Interviewer: The target is KdsC, a 3-deoxy-D-manno-octulosonate 8-phosphate phosphatase from Eubacteriales, or possibly one domain of it: MKKDFSNIKLFAMDVDGTLTDGKIYIGNDGEVMKAFNAKDGLGIKLLIKKGIVPIIITGRRSKIVTRRCEEIGITVLYQGVRDKADILKNVMAKYDCTPEQTVYIGDDMNDLSAMQTAGITFAPADCAAALLPYVDFVLTQKSGDAPVREAIDIILENRLTLSDYESI

The starting antibody Fv is: VH: EVQLEESGPELVRPGTSVKISCKASGYIFTLQFMGWVKQRPGHGFEWIGDINPANGTATNNEKFRGKAILTADTSSSTAYMQLSSLTSEDSAVYFCARGLWLSGKSLYWGQGTSVTVSS VL: DIVLTQAAFSNPVTLGASASISCRSSKSLQHIEGISLLYWYLQKPGQSPQLLIYQASKRLSGAPDRFSGSGSGTDFTLRISRVEAEDVGVYYCAQRAERPLTFGGGTKLEIK

Folding the sequences together gives this model.
């Protein structure tokens, strides 16, 4: 069955192990830092430009994630989430989107409930092996090495021109 | 449209080798694992293995280790299966199938390649 | 290896009646979150197999709604309401709960 990316409206993602390499930097006063890939940031700005809504759903609470979202224009952010599927279903209802219009990218079994909710699923090259029976597409890039950008380029393949990059 | 075109029927002698091709089109070849399946009358389907075309990593059913070698050529979007040391038990229809190990929602099958091993 | 057992033939049915096809697994097919990784395929005469049902009960987009899957763990059923002539073929169950991937022997749907 062929996947058609032209009708995608929602692009949902986790943070740790998807936008980052999964390492958690903890100091005496809590979280110290997160390392994001600039290529993912550019990709997310392209999504927004093409009318696709980027969504972050994460189980952790992090001011660093909030700051990154502000920097790159992500306005749909859910932190401290216990039930990712419930959150994703609520967002889909709010935007009147079907599973077939919804992408989820995640790397491990804590992403499973959201992946079962989305109609189109991607995983980084180094995702948990147990996740594979639930993944539609396995990316060539590893977590933290811009797998989100790779998925975005695939989704937007025939909709990008040089001028799209010039305004971001 | 997604298409998987397998090479034509093979009539071969025992003890020889045969290489079956599966040419993929209509999708990005590296994004889906390519699986191989054997079908004989009365035996149903047997999974042979899968290959990840992005890095060439193959996982075989232990039953077919040493019998089947899976490769992929990303420049031609073609997966290959080589069967060696052929016997009459290798006579079957062989299918390539995209995404057999993944979710299966985007599963496509080739038309099948008949292999007949006879003296 | 997980063995999937199917009867070779269904009970014959008339056009428009319901049919049921069973698949029994030698081992539970429940994976993480209680999801059963059992799949139903139809191979029509002279054709390649086509997926109808994934994860025991989820119908593939585009599959006719007269097909439904049920069961969990080790016992699974494919039900066909209002059987049509185009439904003739061999129905296979398959599992992806563990390697090696295995298939049932197939059940041929007979119309009387």

Where do they meet?

Designer: The heavy chain covers the target's Leu132 to Thr140 and reaches Ile154, while the light chain lies against Met109, Leu112, Gln116, Pro133 and Tyr134. Numbering runs sequentially along each chain. Antibody residues are marked heavy or light, and the others are the target's. Every structure and effect here is a computer prediction, judged at the interface rather than measured.

Interviewer: The first design changes heavy asparagine 52 to arginine and heavy leucine 107 to serine. Neither original residue keeps a steady target contact. Does that help or harm binding?

Designer: It helps, by prediction, and becomes the parent sequence. Heavy Arg52 rests against Ala125 and hydrogen-bonds to its backbone, while heavy Ser107 stays out of contact. Arginine's reach is a plausible explanation, though the changes aren't separated.

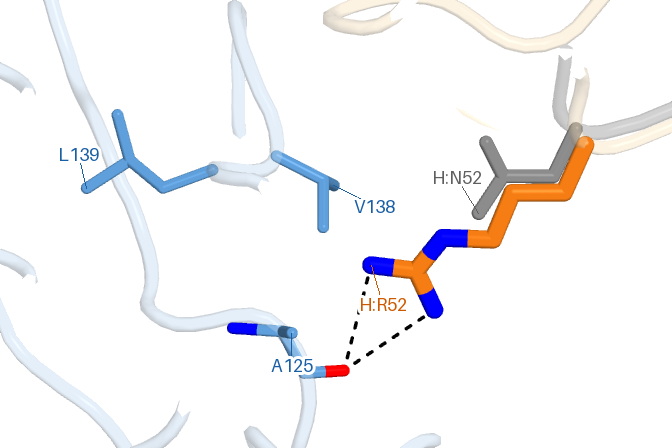
Heavy asparagine 52 to arginine near Ala125, Val138 and Leu139, with the old side chain gray, the new one orange and target residues blue. Throughout, dashed lines are the polar contacts of just the one model drawn; the description keeps to bonds found in a majority of the models.

Interviewer: Take heavy arginine 52 to aspartate and heavy serine 103 to phenylalanine. The arginine holds Ala125; the serine touches Tyr134 and hydrogen-bonds to Asp136 and, backbone to backbone, to Pro133 and Val135. Summarise the consequence.

Designer: Greatly reduced predicted binding, with no reliable pose to inspect. Aspartate may be too short to reach Ala125, and phenylalanine may crowd a snug polar site.

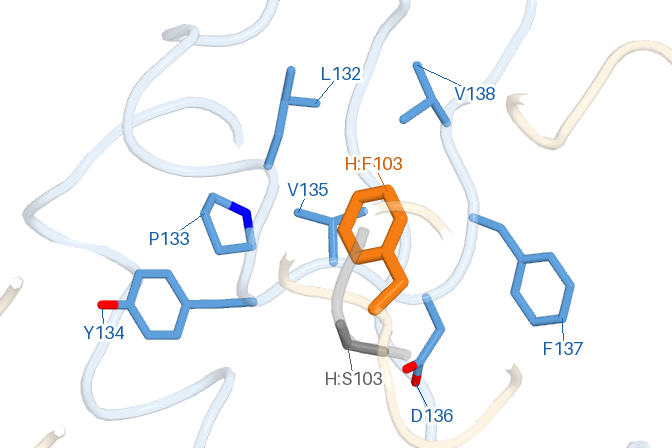
Heavy serine 103 to phenylalanine, laid onto the parent's pose beside Leu132 through Val138.

Interviewer: Now heavy serine 103 and heavy lysine 105 both go to glycine. Both bond to Asp136, the lysine through a salt bridge, and the lysine also binds Gly119's backbone. How does predicted affinity change?

Designer: It falls sharply, and the antibody's placement is uncertain. Glycines remove both side chains that hold Asp136 and probably loosen the loop too.

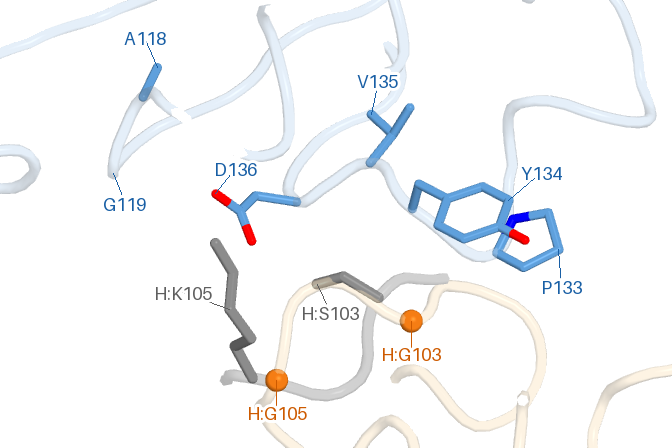
Heavy serine 103 and lysine 105 to glycine, near Gly119, Tyr134 and Asp136.

Interviewer: Heavy isoleucine 28 sits against Ile154, and heavy leucine 102 against Leu132 and Val138. What happens with isoleucine 28 to tyrosine and leucine 102 to asparagine?

Designer: Predicted binding is roughly unchanged, so the parent stays. Heavy Tyr28 keeps Ile154 and adds a hydrogen bond to Glu157. Heavy Asn102 trades hydrophobic packing for bonds to the Val135 and Asp136 backbone. Gains and losses may cancel.

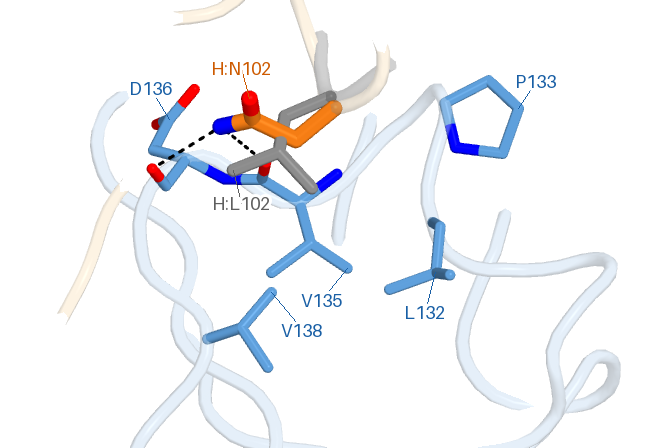
Heavy leucine 102 to asparagine, among Leu132, Val135, Asp136 and Val138.

Interviewer: Combine heavy leucine 102 to asparagine with light histidine 31 to lysine and light glutamate 33 to leucine. The histidine hydrogen-bonds to Tyr134, and the glutamate leans on Leu112. Upgrade or downgrade?

Designer: A predicted upgrade, and all three changes carry forward. Heavy Asn102 binds Asp136's backbone, light Lys31 only grazes Tyr134, and light Leu33 covers Leu112 and Ser113. Light Lys58 also gains a bond to Gln116. Leucine probably suits hydrophobic Leu112 better than a charge does, but the credit can't be divided.

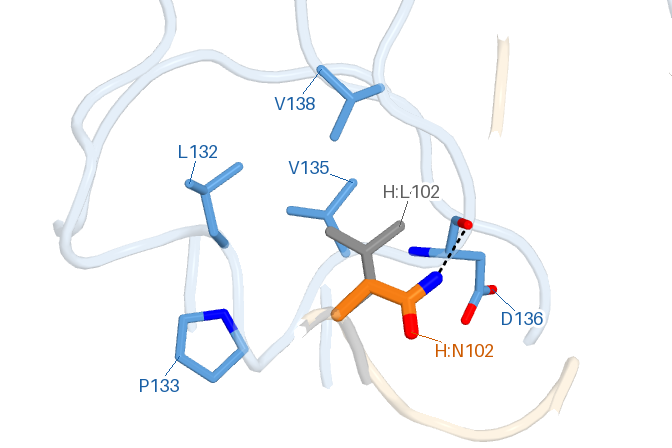
Heavy leucine 102 to asparagine, beside Leu132, Pro133, Val135, Asp136 and Val138.

Interviewer: Light Leu33 covers Leu112 and Ser113, while light Gln55 brushes Gln116 and Tyr134. Is leucine 33 to lysine, with glutamine 55 to leucine, an upgrade over the parent?

Designer: No, it's a large predicted downgrade. Light Leu55 settles against Tyr134, but light Lys33 makes no lasting contact, and light Leu37 loses Pro133. The lost hydrophobic packing may outweigh the gain.

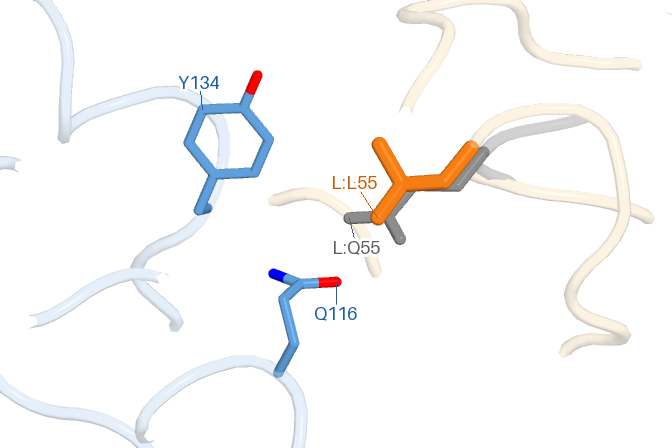
Light glutamine 55 to leucine, next to Gln116 and Tyr134.

Interviewer: Consider heavy arginine 52 to proline and heavy asparagine 102 to aspartate. They currently bind the backbones of Ala125 and Asp136, respectively. Does this help or harm?

Designer: It harms predicted binding badly. Heavy Pro52 loses contact, heavy Asp102 merely touches Leu132, and heavy Ser103 loses its backbone bonds. Neither new side chain can donate a hydrogen bond, and the aspartate may also be repelled by Asp136.

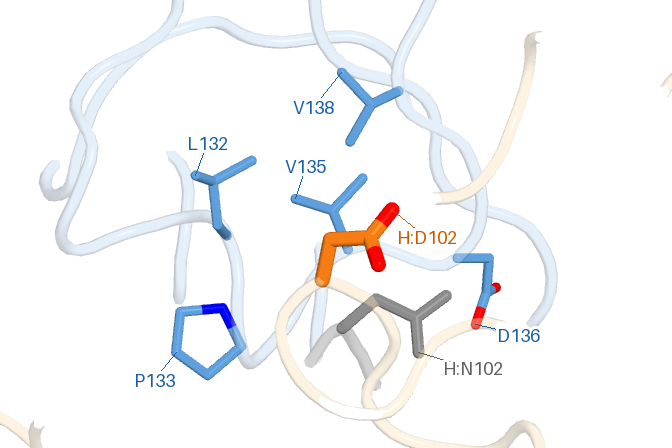
Heavy asparagine 102 to aspartate, near Leu132, Val135 and Asp136.

Interviewer: Another design has heavy arginine 52 to serine, heavy arginine 98 to glutamine and light leucine 33 to arginine. The first holds Ala125, the second has no regular contact, and the third covers Leu112 and Ser113. Sum up the effect.

Designer: Much weaker predicted binding, without a trustworthy pose. Two contacting residues are replaced, and heavy Arg98 might support its loop, so the cause stays open.

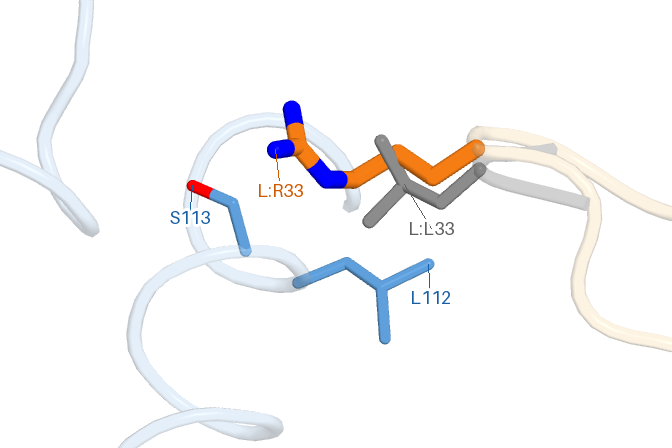
Light leucine 33 to arginine, by Leu112 and Ser113.

Interviewer: Take heavy glycine 26 to serine, light leucine 33 to proline and light isoleucine 35 to leucine. The glycine shares a backbone bond with Met1, the leucine covers Leu112 and Ser113, and the isoleucine meets Gln116 and Tyr134. Where does predicted affinity go?

Designer: It falls. Light Leu35 adds Leu112, but light Pro33 disengages and heavy Ser26 only skims Met1. Heavy Ser103 also loses its bonds to Val135 and Asp136, which suggests a shift across the interface.

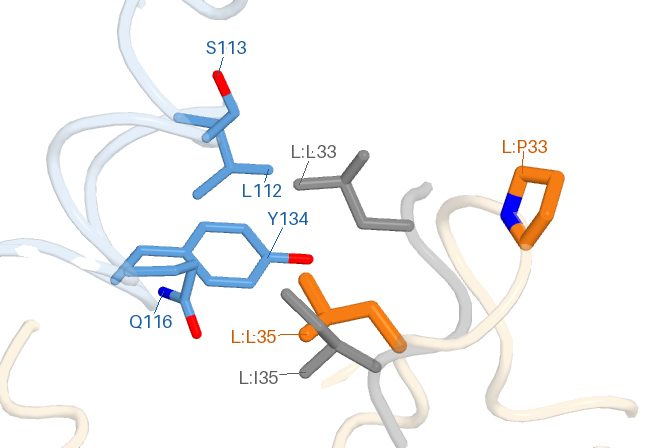
Light isoleucine 35 to leucine and leucine 33 to proline, facing Leu112, Ser113, Gln116 and Tyr134.

Interviewer: What happens with heavy arginine 52 to tyrosine, heavy asparagine 102 to leucine and light arginine 96 to leucine? The heavy pair bind the Ala125 and Asp136 backbones, and the light arginine grazes Pro133.

Designer: Binding is predicted to get far weaker. Heavy Tyr52 binds Val138's backbone instead, heavy Leu102 touches Leu132, and light Leu96 still just grazes Pro133. The new contacts apparently don't make up for the two lost bonds.

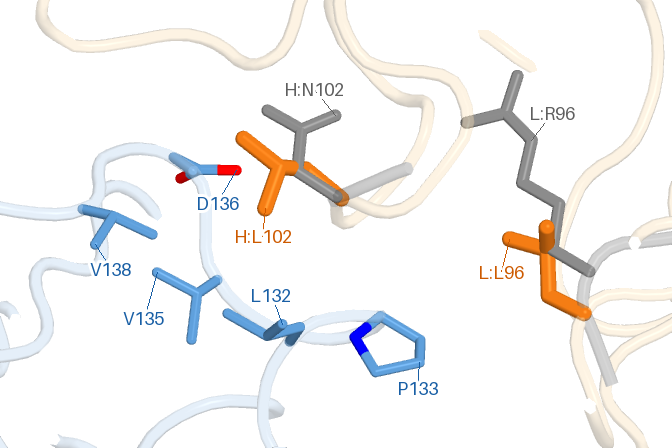
Heavy asparagine 102 to leucine and light arginine 96 to leucine, around Leu132, Pro133 and Asp136.

Interviewer: Try heavy glutamine 32 to leucine, heavy serine 103 to isoleucine and light leucine 33 to valine. The glutamine brushes Asp136 and Phe137, the serine bonds to Pro133, Val135 and Asp136, and the leucine covers Leu112 and Ser113. Upgrade or downgrade?

Designer: A predicted downgrade. Heavy Leu32 gains packing against Phe137. Heavy Ile103 keeps the backbone bonds but has no hydroxyl for Asp136, and light Val33 loses contact, perhaps being too short. Either loss could matter.

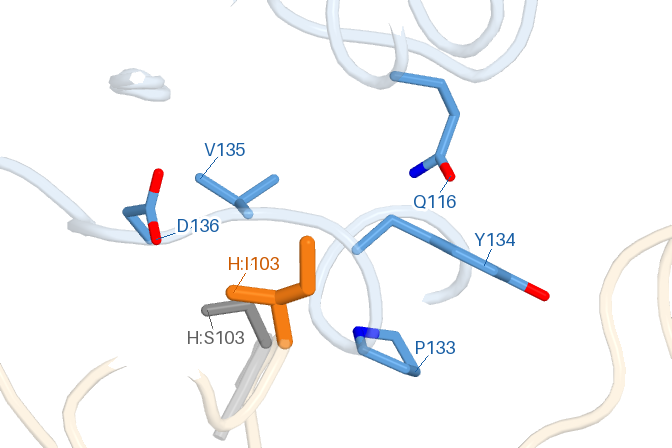
Heavy serine 103 to isoleucine, alongside Pro133, Tyr134, Val135 and Asp136.

Interviewer: Now heavy isoleucine 28 to tyrosine comes with light isoleucine 32 to proline. The first rests on Ile154, and the second hardly reaches Met109 and Leu112. Is that an upgrade over the parent?

Designer: Yes, a predicted upgrade, and both are kept. Heavy Tyr28 touches Lys2, Ile154 and Glu157, hydrogen-bonding to the glutamate, and heavy Leu31 regains a backbone bond to Val138. Light Pro32 remains marginal. Tyrosine suits this mixed patch, but it also appears in the earlier neutral design, so the proline or the background may matter.

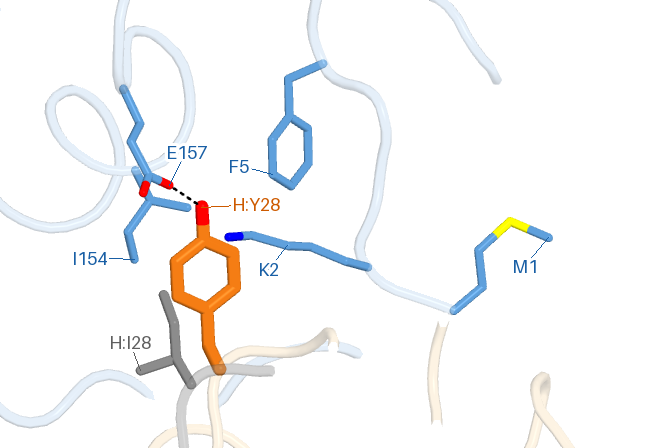
Heavy isoleucine 28 to tyrosine, near Lys2, Ile154 and Glu157.

Interviewer: Light Tyr39 and light Arg96 each just brush Pro133. Does tyrosine 39 to asparagine, with arginine 96 to histidine, help or harm?

Designer: It's predicted to help, giving a new parent sequence. Light His96 packs against Pro133, while light Asn39 has no stable contact. A flat ring against proline may compensate for heavy Tyr28 losing Lys2 and heavy Ser103 losing its Val135 bond.

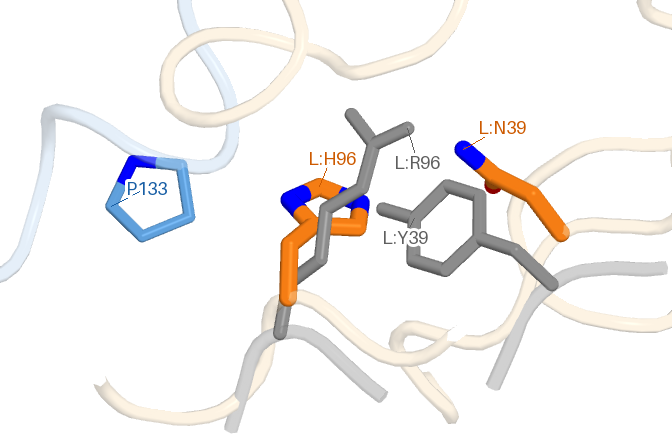
Light arginine 96 to histidine and tyrosine 39 to asparagine, beside Pro133.

Interviewer: Heavy Asn102 now binds the Val135 and Asp136 backbone, and light Lys31 grazes Tyr134. Summarise the consequence of asparagine 102 to leucine with lysine 31 to aspartate.

Designer: Sharply reduced predicted binding. Heavy Leu102 returns to Leu132 and Val138, and light Asp31 hydrogen-bonds to Tyr134, while heavy Phe33 and light Ile35 lose some packing. Losing the asparagine's bonds may contribute, but the contacts don't explain so large a drop.

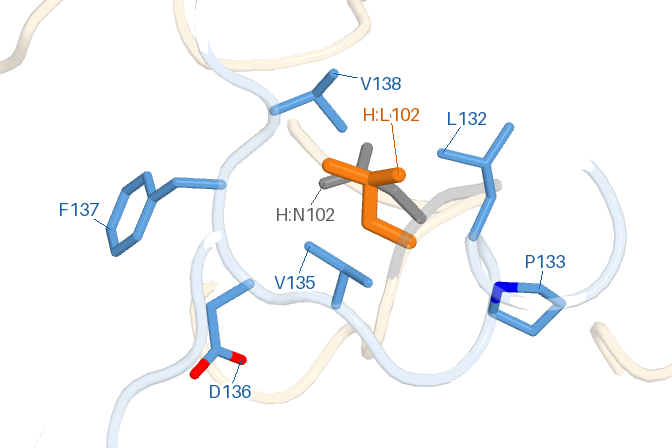
Heavy asparagine 102 to leucine, among Leu132, Val135, Asp136 and Val138.

Interviewer: Take heavy threonine 30 to isoleucine and heavy phenylalanine 33 to arginine. The threonine skims Val138 and Thr140, and the phenylalanine lies on Leu132. How does predicted affinity respond?

Designer: It falls, so the parent stands. Heavy Ile30 meets Thr140, but heavy Arg33 loses contact. Heavy Arg52 moves from Ala125 to Val138, and heavy Asn102 switches its bonding to Leu132. Removing the ring may unsettle these neighbours.

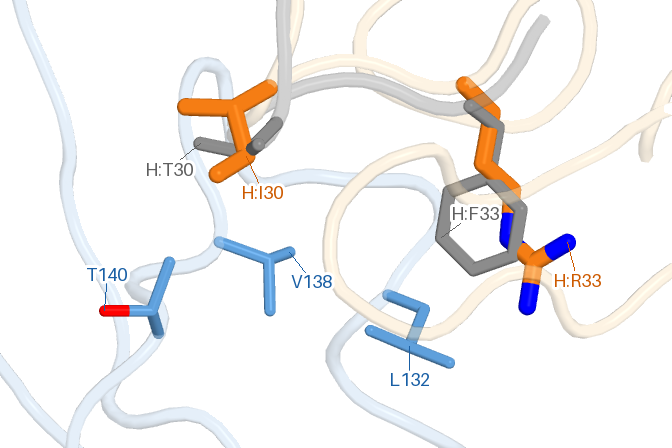
Heavy threonine 30 to isoleucine and phenylalanine 33 to arginine, near Leu132, Val138 and Thr140.

Interviewer: Which design is best overall?

Designer: The one carrying heavy Tyr28, Arg52, Asn102 and Ser107, with light Lys31, Pro32, Leu33, Asn39 and His96. It is predicted to bind far better than the start, with a confidently modelled interface.

Its sequence is: VH: EVQLEESGPELVRPGTSVKISCKASGYYFTLQFMGWVKQRPGHGFEWIGDIRPANGTATNNEKFRGKAILTADTSSSTAYMQLSSLTSEDSAVYFCARGLWNSGKSSYWGQGTSVTVSS VL: DIVLTQAAFSNPVTLGASASISCRSSKSLQKPLGISLLNWYLQKPGQSPQLLIYQASKRLSGAPDRFSGSGSGTDFTLRISRVEAEDVGVYYCAQHAERPLTFGGGTKLEIK

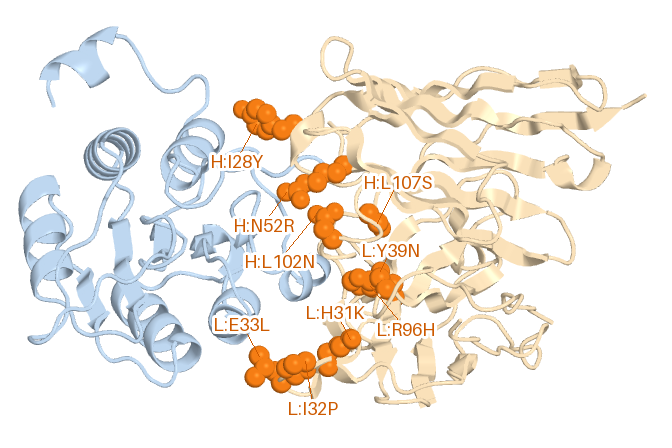
The whole final complex, with the target pale blue, the antibody pale orange and side chains that differ from the start as orange spheres.

Interviewer: What does this target want from a binder?

Designer: The predictions favor hydrogen bonds to its exposed backbone: a long arginine at heavy 52 for Ala125 and an asparagine at heavy 102 for Val135 and Asp136. Heavy Ser103 and Lys105 hold Asp136 with a small hydroxyl and a positive charge.

Around those, they favor hydrophobic packing: heavy Leu31 on Phe137 and Leu139, heavy Phe33 on Leu132, light Leu33 on Leu112, and light Ile35 and Leu37 on Tyr134. Rings suit Pro133, as with light His96 and heavy Trp101, and heavy Tyr28 spans Ile154 and Glu157. Light Gln55 and Lys58 supply polar partners for Gln116.

They disfavor replacing heavy Arg52 or Asn102, putting bulk or glycine at heavy 103, removing the heavy Phe33 ring, and placing charged or shorter side chains at light 33. Since every design combines changes, these preferences remain inferences.